The target is a bacterial NADPH-dependent FMN reductase. The site considered here spanned a helix carrying Gln18, Gln22, Lys23 and Lys26, a strand running from Asn35 to Tyr39, the nearby Glu41 and Gln42, and loops bearing Asp14, Asp153 and Val154.

Target sequence: MEKYTVFATSNREDNKTQIFAQKCSKILEEMKIENSVYYLEQLPNQLSGAKMYDYENSPVSEIVEKYINPVNKLIFVIPEYNGSFPGILKLFIDAVHPRNFKGKKAALIGVSSGRSGNVRGMDHLTAILQYLKVEVYHDKLPFSSIDALLTGDVLTHEKSIQLMTNQMLGFKNF

Starting nanobody: QVQLQESGGGLVQAGGSLRLSCAASGNIYRGFERGWYRQAPGKEREFVAAISGRGRPKYADSVKGRFTISRDNAKNTVYLQMNSLKPEDTAVYYCASGNRAYWGQGTQVTVSS

Predicted structure:
Amino acid sequence: MEKYTVFATSNREDNKTQIFAQKCSKILEEMKIENSVYYLEQLPNQLSGAKMYDYENSPVSEIVEKYINPVNKLIFVIPEYNGSFPGILKLFIDAVHPRNFKGKKAALIGVSSGRSGNVRGMDHLTAILQYLKVEVYHDKLPFSSIDALLTGDVLTHEKSIQLMTNQMLGFKNF
Amino acid sequence: QVQLQESGGGLVQAGGSLRLSCAASGNIYRGFERGWYRQAPGKEREFVAAISGRGRPKYADSVKGRFTISRDNAKNTVYLQMNSLKPEDTAVYYCASGNRAYWGQGTQVTVSS
Repeated sequence: MEKYTVFATSNREDNKTQIFAQKCSKILEEMKIENSVYYLEQLPNQLSGAKMYDYENSPVSEIVEKYINPVNKLIFVIPEYNGSFPGILKLFIDAVHPRNFKGKKAALIGVSSGRSGNVRGMDHLTAILQYLKVEVYHDKLPFSSIDALLTGDVLTHEKSIQLMTNQMLGFKNF
Repeated sequence: QVQLQESGGGLVQAGGSLRLSCAASGNIYRGFERGWYRQAPGKEREFVAAISGRGRPKYADSVKGRFTISRDNAKNTVYLQMNSLKPEDTAVYYCASGNRAYWGQGTQVTVSS
């Protein structure tokens, strides 16, 4: 069975990105797709400039071996920070050798408290991933006004769940 | 996939203590609410305790002052310390994630008189 990795790319406390990432993981599980979730808030508190680019001994080398190297499909759940994706995600990408991304396929899920669904952030990330020779799935899924979609720590809005399910079904065949 | 695993159940005399543990897989976000529920034979599953991501506990009235819920986010684990146990506490105890989307398999607690 093919295995996927879901990246929850927020590093702020009290954010909603984790809710969407965990729902994506649950949907994949219901599709019988083995998956792991990595929460970028778990990155080492400090990425050293010297060690960051020593890929064999970098602070993220174990994360790459567990969450990138063994999988072909990646899912990025991306909150809107200053009109784009979070800076910690770019820092993480820069700490990973380009060879570890090459040939991967990615699906993007944008989340925002406002109206945008982080469509700009998804497009910015697409350009970066395509440079790294990652194939980005065309169905980039924005979620807007996300507080209305949630009950507690859970995405409960039925149409939103169906949209994510449809995205994952299409991505499975991508 | 087993996402939550309880441990620590067993047989204890009335007035005794047990500590239950619930370990969660890395797929379950360590910052979400976790809860304990229990089900006695022939009864509906009932709420026992919950703890928020920031550590704020809630308890059912029947266990207040006797049970303490806590969490260790580094281990992605939640604990239920059960003191002054009564025969009425006999049940299978289940760990659940927030909104009860995930449940553990349960651990038996038996309190003898």

Residues are numbered sequentially along each chain, not by an antibody scheme. All structures and binding effects described here were computed, and none was measured.

The starting nanobody engaged the target mainly through CDR1. Its Asn27 lay along the target's strand, Tyr29 reached Gln18, Tyr39 and Glu41, and Phe32 rested between the helix and Asp153. Each variant was built from and compared with the reference, the best design up to that point.

## Variant 1

E33N/R54K, in CDR1 and CDR2, was computed to be strongly unfavorable. The binder's Glu33 had hydrogen-bonded through its backbone to target Asp153, while Arg54 only grazed target Glu13. The variant could not be placed reliably on the target, a result these modest contacts did not explain. The starting design remained the reference.

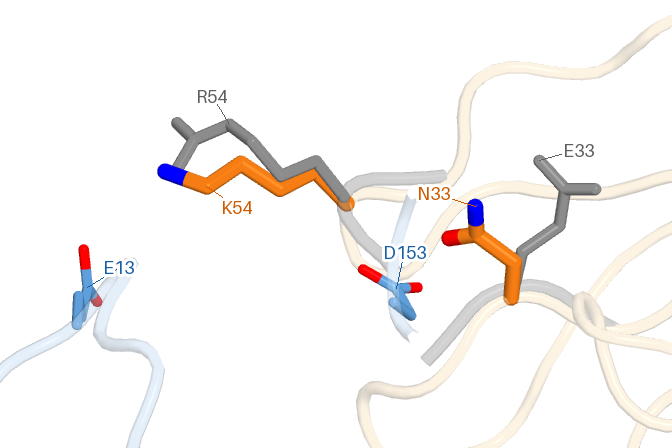
E33N/R54K near target Glu13 and Asp153, overlaid on the reference pose, with old side chains in gray, new ones in orange and target residues in blue. These views use one predicted model apiece and draw its polar contacts as dashes; only those that persist from model to model count as bonds in the text.

## Variant 2

With N99D/R100K/A101E in CDR3, predicted affinity rose. Ala101 had scarcely reached target Lys26, whereas Glu101 packed against it, made a backbone hydrogen bond to it and formed a salt bridge with target Lys23. Binder position 99 still touched target Val154, and position 100 remained without a stable contact.

An acid beside two lysines plausibly accounted for the gain, despite the nearby target Glu30, although no change was tested alone. All three were carried into the new reference.

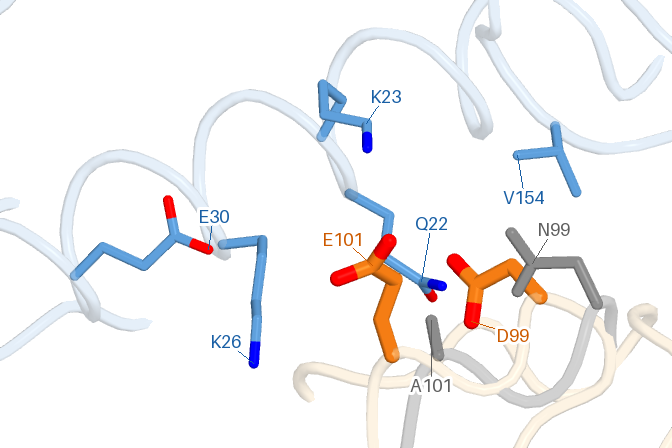
A101E and N99D with target Gln22, Lys23, Lys26, Glu30 and Val154.

## Variant 3

The modelled interface deteriorated sharply with G26M/N27W in CDR1, and the pair was discarded. The binder's Asn27 had hydrogen-bonded to the backbone of target Asn35 and Val37, with Gly26 just brushing Val37 and Tyr39. No dependable binding mode emerged for the variant. A small amide can pair with an exposed strand edge in a way that a bulky indole probably cannot, and methionine may have added crowding.

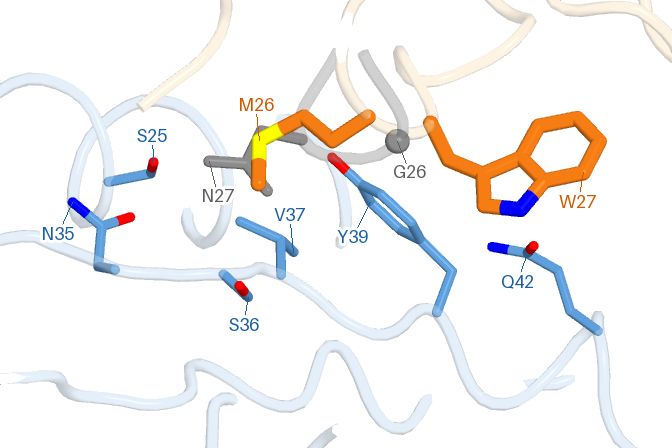
G26M/N27W overlaid on the reference pose, beside target Asn35, Ser36, Val37 and Tyr39.

## Variant 4

I28L/S52T/R54K, spanning CDR1 and CDR2, had a negative predicted effect. The binder's Leu28, like the isoleucine before it, only skimmed target Gln22 and Tyr39, and position 52 made no lasting contact. Lys54 gained a salt bridge with target Asp14, but in CDR3 Glu101 lost its hydrogen bond to target Lys26 and Tyr102 lost its packing there. Those losses may have outweighed the gains, and the reference stood.

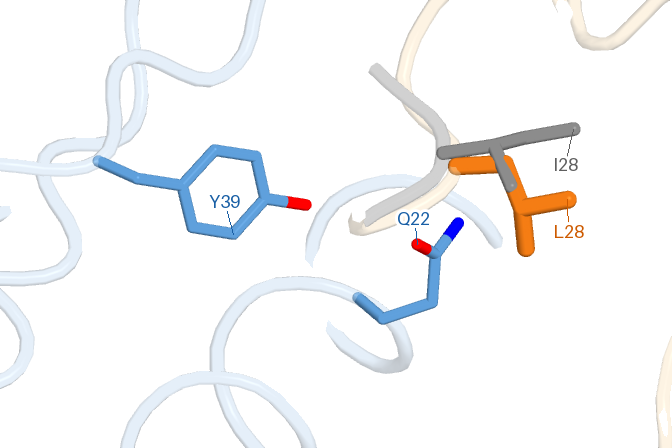
I28L next to target Gln22 and Tyr39.

## Variant 5

F32K/R54K left predicted affinity essentially unchanged. In CDR1, Phe32 had packed against target Asn15, Gln18, Ile19, Gln22 and Asp153, while its lysine replacement made only glancing contact with Gln22. In CDR2, Lys54 again paired with target Asp14. Either the salt bridge and small gains elsewhere offset the lost packing, or the ring had contributed less than its contacts suggested. Neither change was kept.

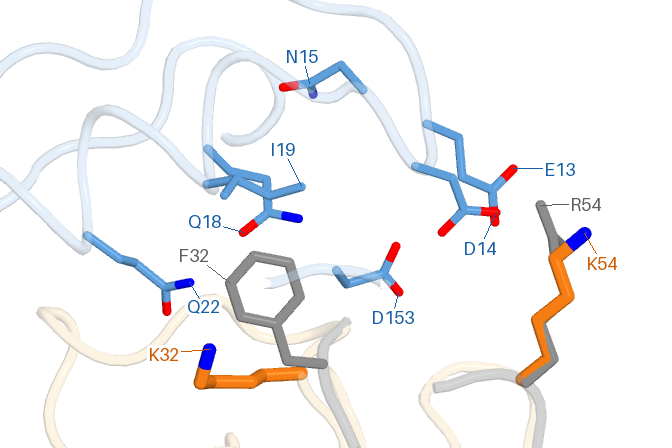
F32K/R54K among target Glu13, Asp14, Asn15, Gln18, Ile19, Gln22 and Asp153.

## Variant 6

N27Y/I28V/R54K was expected to be a much weaker binder and was rejected. Binder positions 28 and 54 had been peripheral, but Asn27 had tied CDR1 to the target's strand. As in variant 3, an aromatic residue at position 27 coincided with the loss of any well-defined complex, making it the likeliest cause.

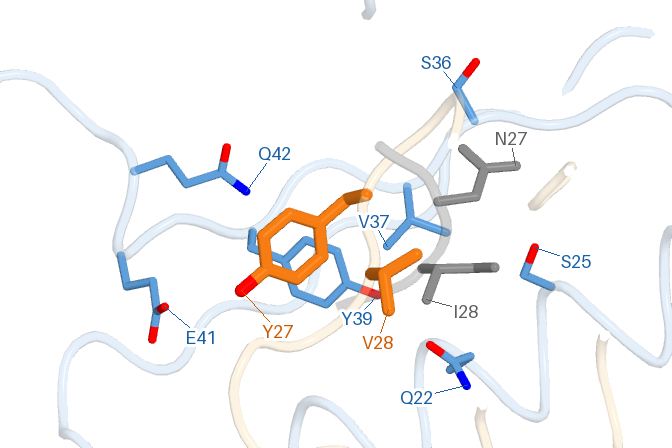
N27Y/I28V overlaid on the reference pose, near target Gln22, Ser36, Val37 and Tyr39.

## Variant 7

Predicted affinity fell with F32Y/D99Q. Tyr32 in CDR1 retained packing against target Gln22 and Asp153 but gave up phenylalanine's contacts with Asn15, Gln18 and Ile19, perhaps because the added hydroxyl displaced the ring. Gln99 in CDR3 touched target Val154 as the aspartate had. New bonds from binder Arg54 to target Asp14 and from Tyr102 to target Gln22 evidently did not compensate, and the reference was retained.

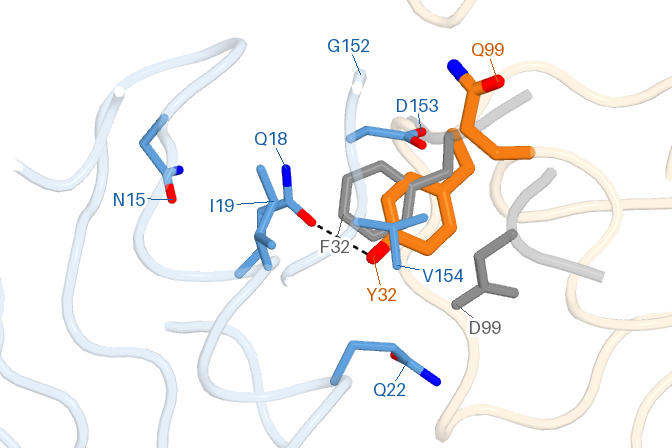
F32Y/D99Q with target Asn15, Gln18, Ile19, Gln22, Asp153 and Val154.

## Variant 8

F32K/R34K, both in CDR1, was computed to be favorable. This time the binder's Lys32 hydrogen-bonded to target Gln18 and to the backbone of Asp153, while packing against Gln22 and Asp153. Position 34 had no persistent contact before or after, and the unchanged Arg54 formed a salt bridge with target Asp14.

Lysine offers a hydrocarbon stem and a hydrogen-bonding tip, which could suit this polar patch. However, F32K had brought no net gain in variant 5, so its value seemed to depend on context. The pair entered the reference together.

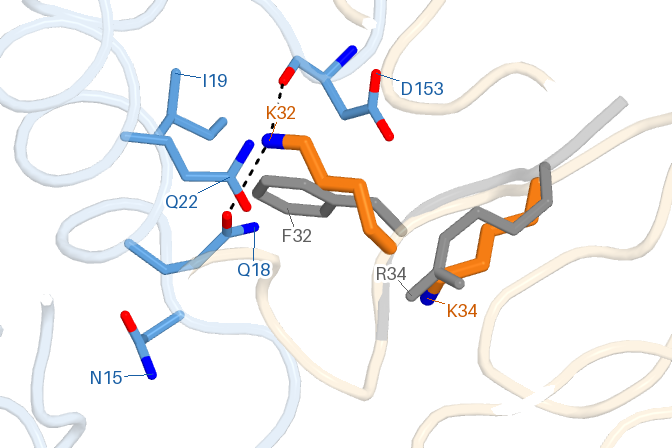
F32K/R34K with target Asn15, Gln18, Ile19, Gln22 and Asp153.

## Variant 9

With E33N/D99E, the modelled interface improved. In CDR1, Asn33 preserved the backbone hydrogen bond to target Asp153 and added packing against it. In CDR3, the longer Glu99 made contact with target Val154, although it sat near the like-charged Asp153 just as Asp99 had.

Removing a negative charge beside Asp153 may have helped, but E33N had also been part of variant 1, so any benefit was probably conditional on the surrounding sequence. This variant became the reference.

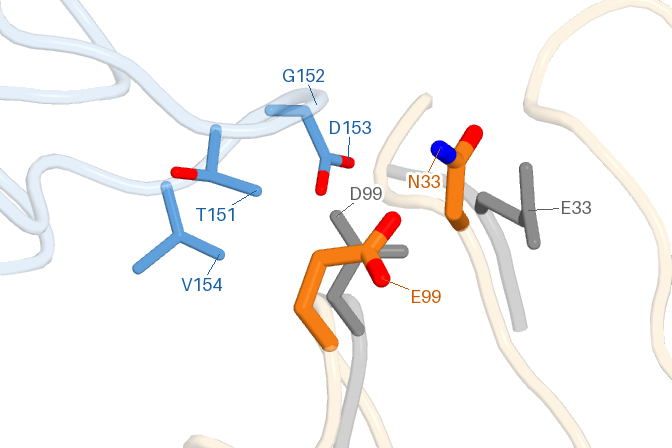
E33N/D99E beside target Thr151, Gly152, Asp153 and Val154.

## Variant 10

The predicted effect of R30P/N33T/K34R, all in CDR1, was strongly negative. Pro30 hardly touched target Gln42, much like the arginine it replaced. Thr33 traded packing on target Asp153 for an additional hydrogen bond, and position 34 still lacked a stable contact.

The notable loss was at the binder's unchanged Tyr29, whose hydrogen bonds to target Gln22, Tyr39 and Glu41 disappeared. Proline restricts the backbone and may have shifted its neighbor. The changes were dropped.

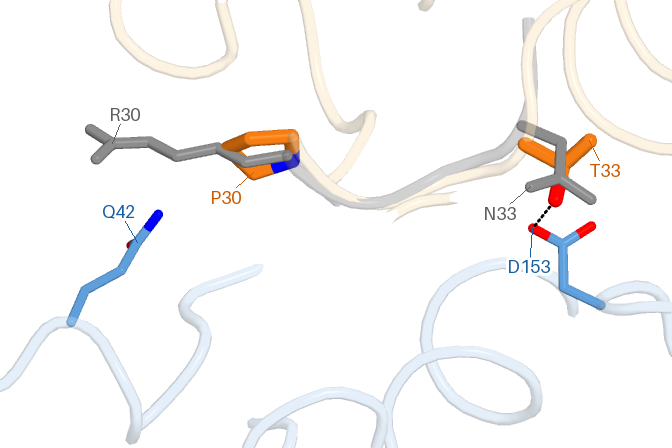
R30P and N33T near target Gln42 and Asp153.

## Variant 11

N27S/Y29V in CDR1 caused a steep fall in predicted affinity and was not adopted. The binder's Asn27 had bonded to the target's strand, and Tyr29 had packed against target Gln18, Tyr39 and Glu41 while hydrogen-bonding to Glu41. The variant had no convincing position on the target. Serine may have been too short to replace the amide, and valine offered neither a ring nor a hydroxyl.

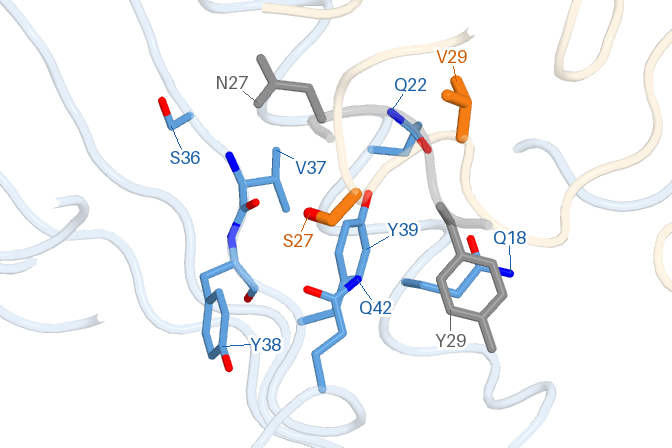
N27S/Y29V overlaid on the reference pose, with target Gln18, Gln22, Ser36, Val37 and Tyr39.

## Variant 12

I28H/E101M/Y102W was computed to be highly unfavorable. Ile28 in CDR1 had been marginal, but in CDR3 Glu101 had paired with target Lys23 and Tyr102 had packed against target Gln22 and Lys26. Methionine cannot form a salt bridge, and tryptophan demands more room. With the variant's placement uncertain, these explanations could not be separated. The reference was unchanged.

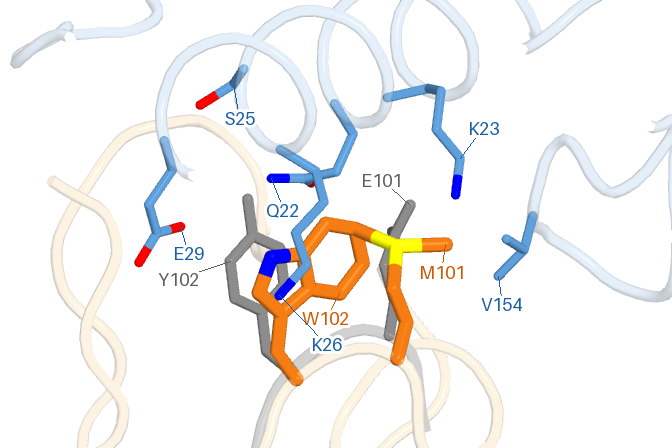
E101M/Y102W overlaid on the reference pose, facing target Gln22, Lys23 and Lys26.

## Variant 13

The modelled interface deteriorated greatly with Y29F/G98L, and the nanobody adopted a different pose. In CDR1, Phe29 held none of the tyrosine's contacts. In CDR3, where Gly98 had lightly touched target Asp153 and Val154, Leu98 packed against Gln18 and Asp153 and made a backbone hydrogen bond to Gln22. Loss of the hydroxyl, the added bulk, or both could have driven the rearrangement. Neither change was carried forward.

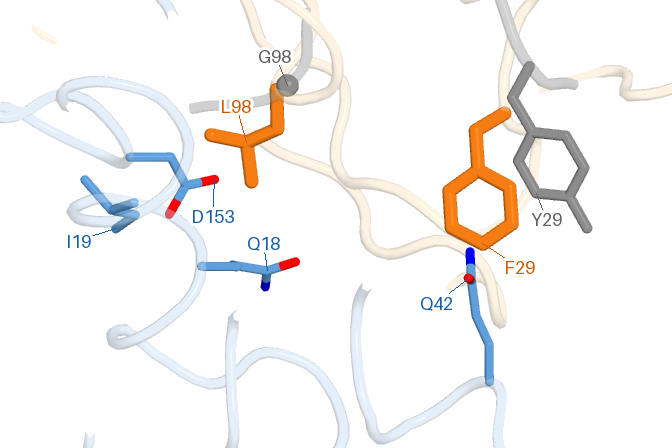
Y29F/G98L with target Gln18, Ile19, Gln42 and Asp153, with the old binder overlaid on the new pose.

## Variant 14

For N27Y/Y29N/N33T in CDR1, the predicted effect was severely negative. Exchanging the binder's asparagine and tyrosine preserved their chemistry but presumably put a ring where the target's strand favored an amide, and a short side chain where Tyr29 had reached target Glu41. No reliable complex was obtained, so the effect of Thr33 beside target Asp153 could not be judged. The variant was set aside.

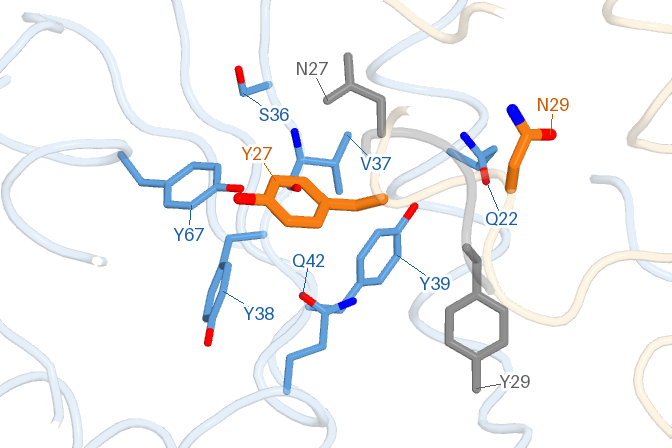
N27Y/Y29N overlaid on the reference pose, near target Gln22, Ser36, Val37, Tyr39 and Gln42.

## Variant 15

G26N/R54K/Y102L, with one change in each CDR, was expected to bind far more weakly and was discarded. Gly26 had lain at the edge of the target's strand, Arg54 had paired with target Asp14, and Tyr102 had rested on target Gln22 and Lys26. The variant's pose was unresolved. Since lysine had reached Asp14 in variants 4 and 5, losing glycine's flexibility or tyrosine's flat ring seemed more suspect, though R54K could not be excluded.

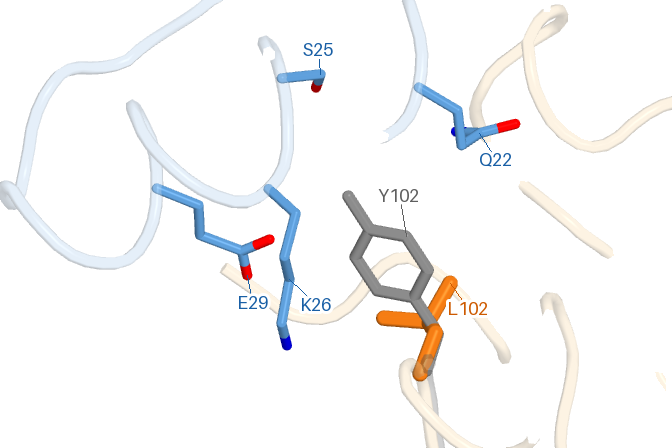
Y102L overlaid on the reference pose, beside target Gln22, Ser25, Lys26 and Glu29.

## Variant 16

Predicted affinity dropped sharply with G26R/Y29A/Y102H, in CDR1 and CDR3, and the reference stood. Alanine removed the binder side chain that had contacted target Gln18, Tyr39 and Glu41. Arginine added bulk near the target's strand, and histidine offered a smaller ring to target Gln22 and Lys26. No credible pose was found, and any of the three might have contributed.

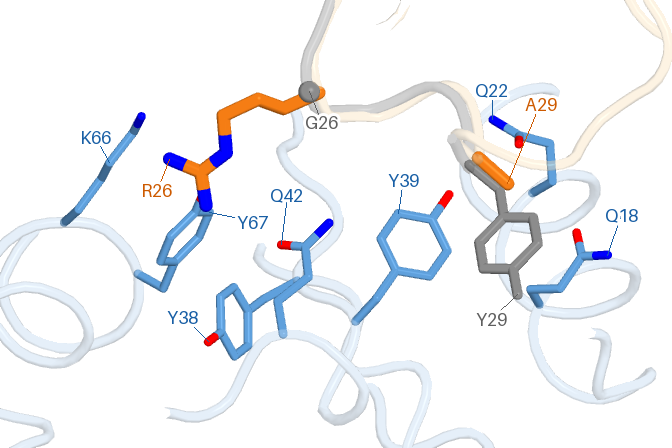
G26R/Y29A overlaid on the reference pose, with target Gln18, Gln22, Tyr39 and Gln42.

## The resulting design

Variant 9 was the best design overall. It differed from the start by F32K/E33N/R34K/N99E/R100K/A101E, had a confidently modelled interface, and was expected to be a much stronger binder.

Final nanobody: QVQLQESGGGLVQAGGSLRLSCAASGNIYRGKNKGWYRQAPGKEREFVAAISGRGRPKYADSVKGRFTISRDNAKNTVYLQMNSLKPEDTAVYYCASGEKEYWGQGTQVTVSS

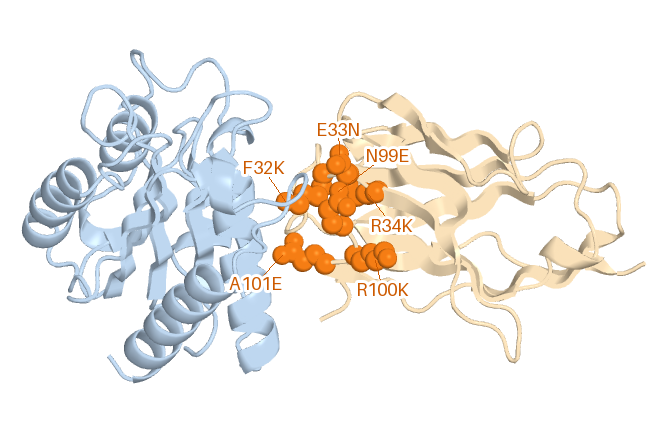
The final complex, with the target in pale blue, the binder in pale orange and side chains that differ from the start as orange spheres.

The predictions favored a binder anchored through CDR1, with a small amide, Asn27, bonding to the target's strand and a hydroxyl-bearing ring, Tyr29, reaching target Gln18, Tyr39 and Glu41. In the final context they also favored a long hydrogen-bond donor, Lys32, between target Gln18 and Asp153, and a neutral Asn33 beside Asp153. Outside CDR1, the preferred arrangement matched charges, with Glu101 against target Lys23 and Arg54 against target Asp14, while Tyr102 packed on the helix and Glu99 on target Val154.

The predictions argued against replacing binder Asn27 or Tyr29, enlarging Gly26 or Gly98, placing proline at position 30, or giving up Glu101 or Tyr102. Because changes were always tested in groups, these preferences were best supported where the pattern recurred, above all at Asn27 and Tyr29.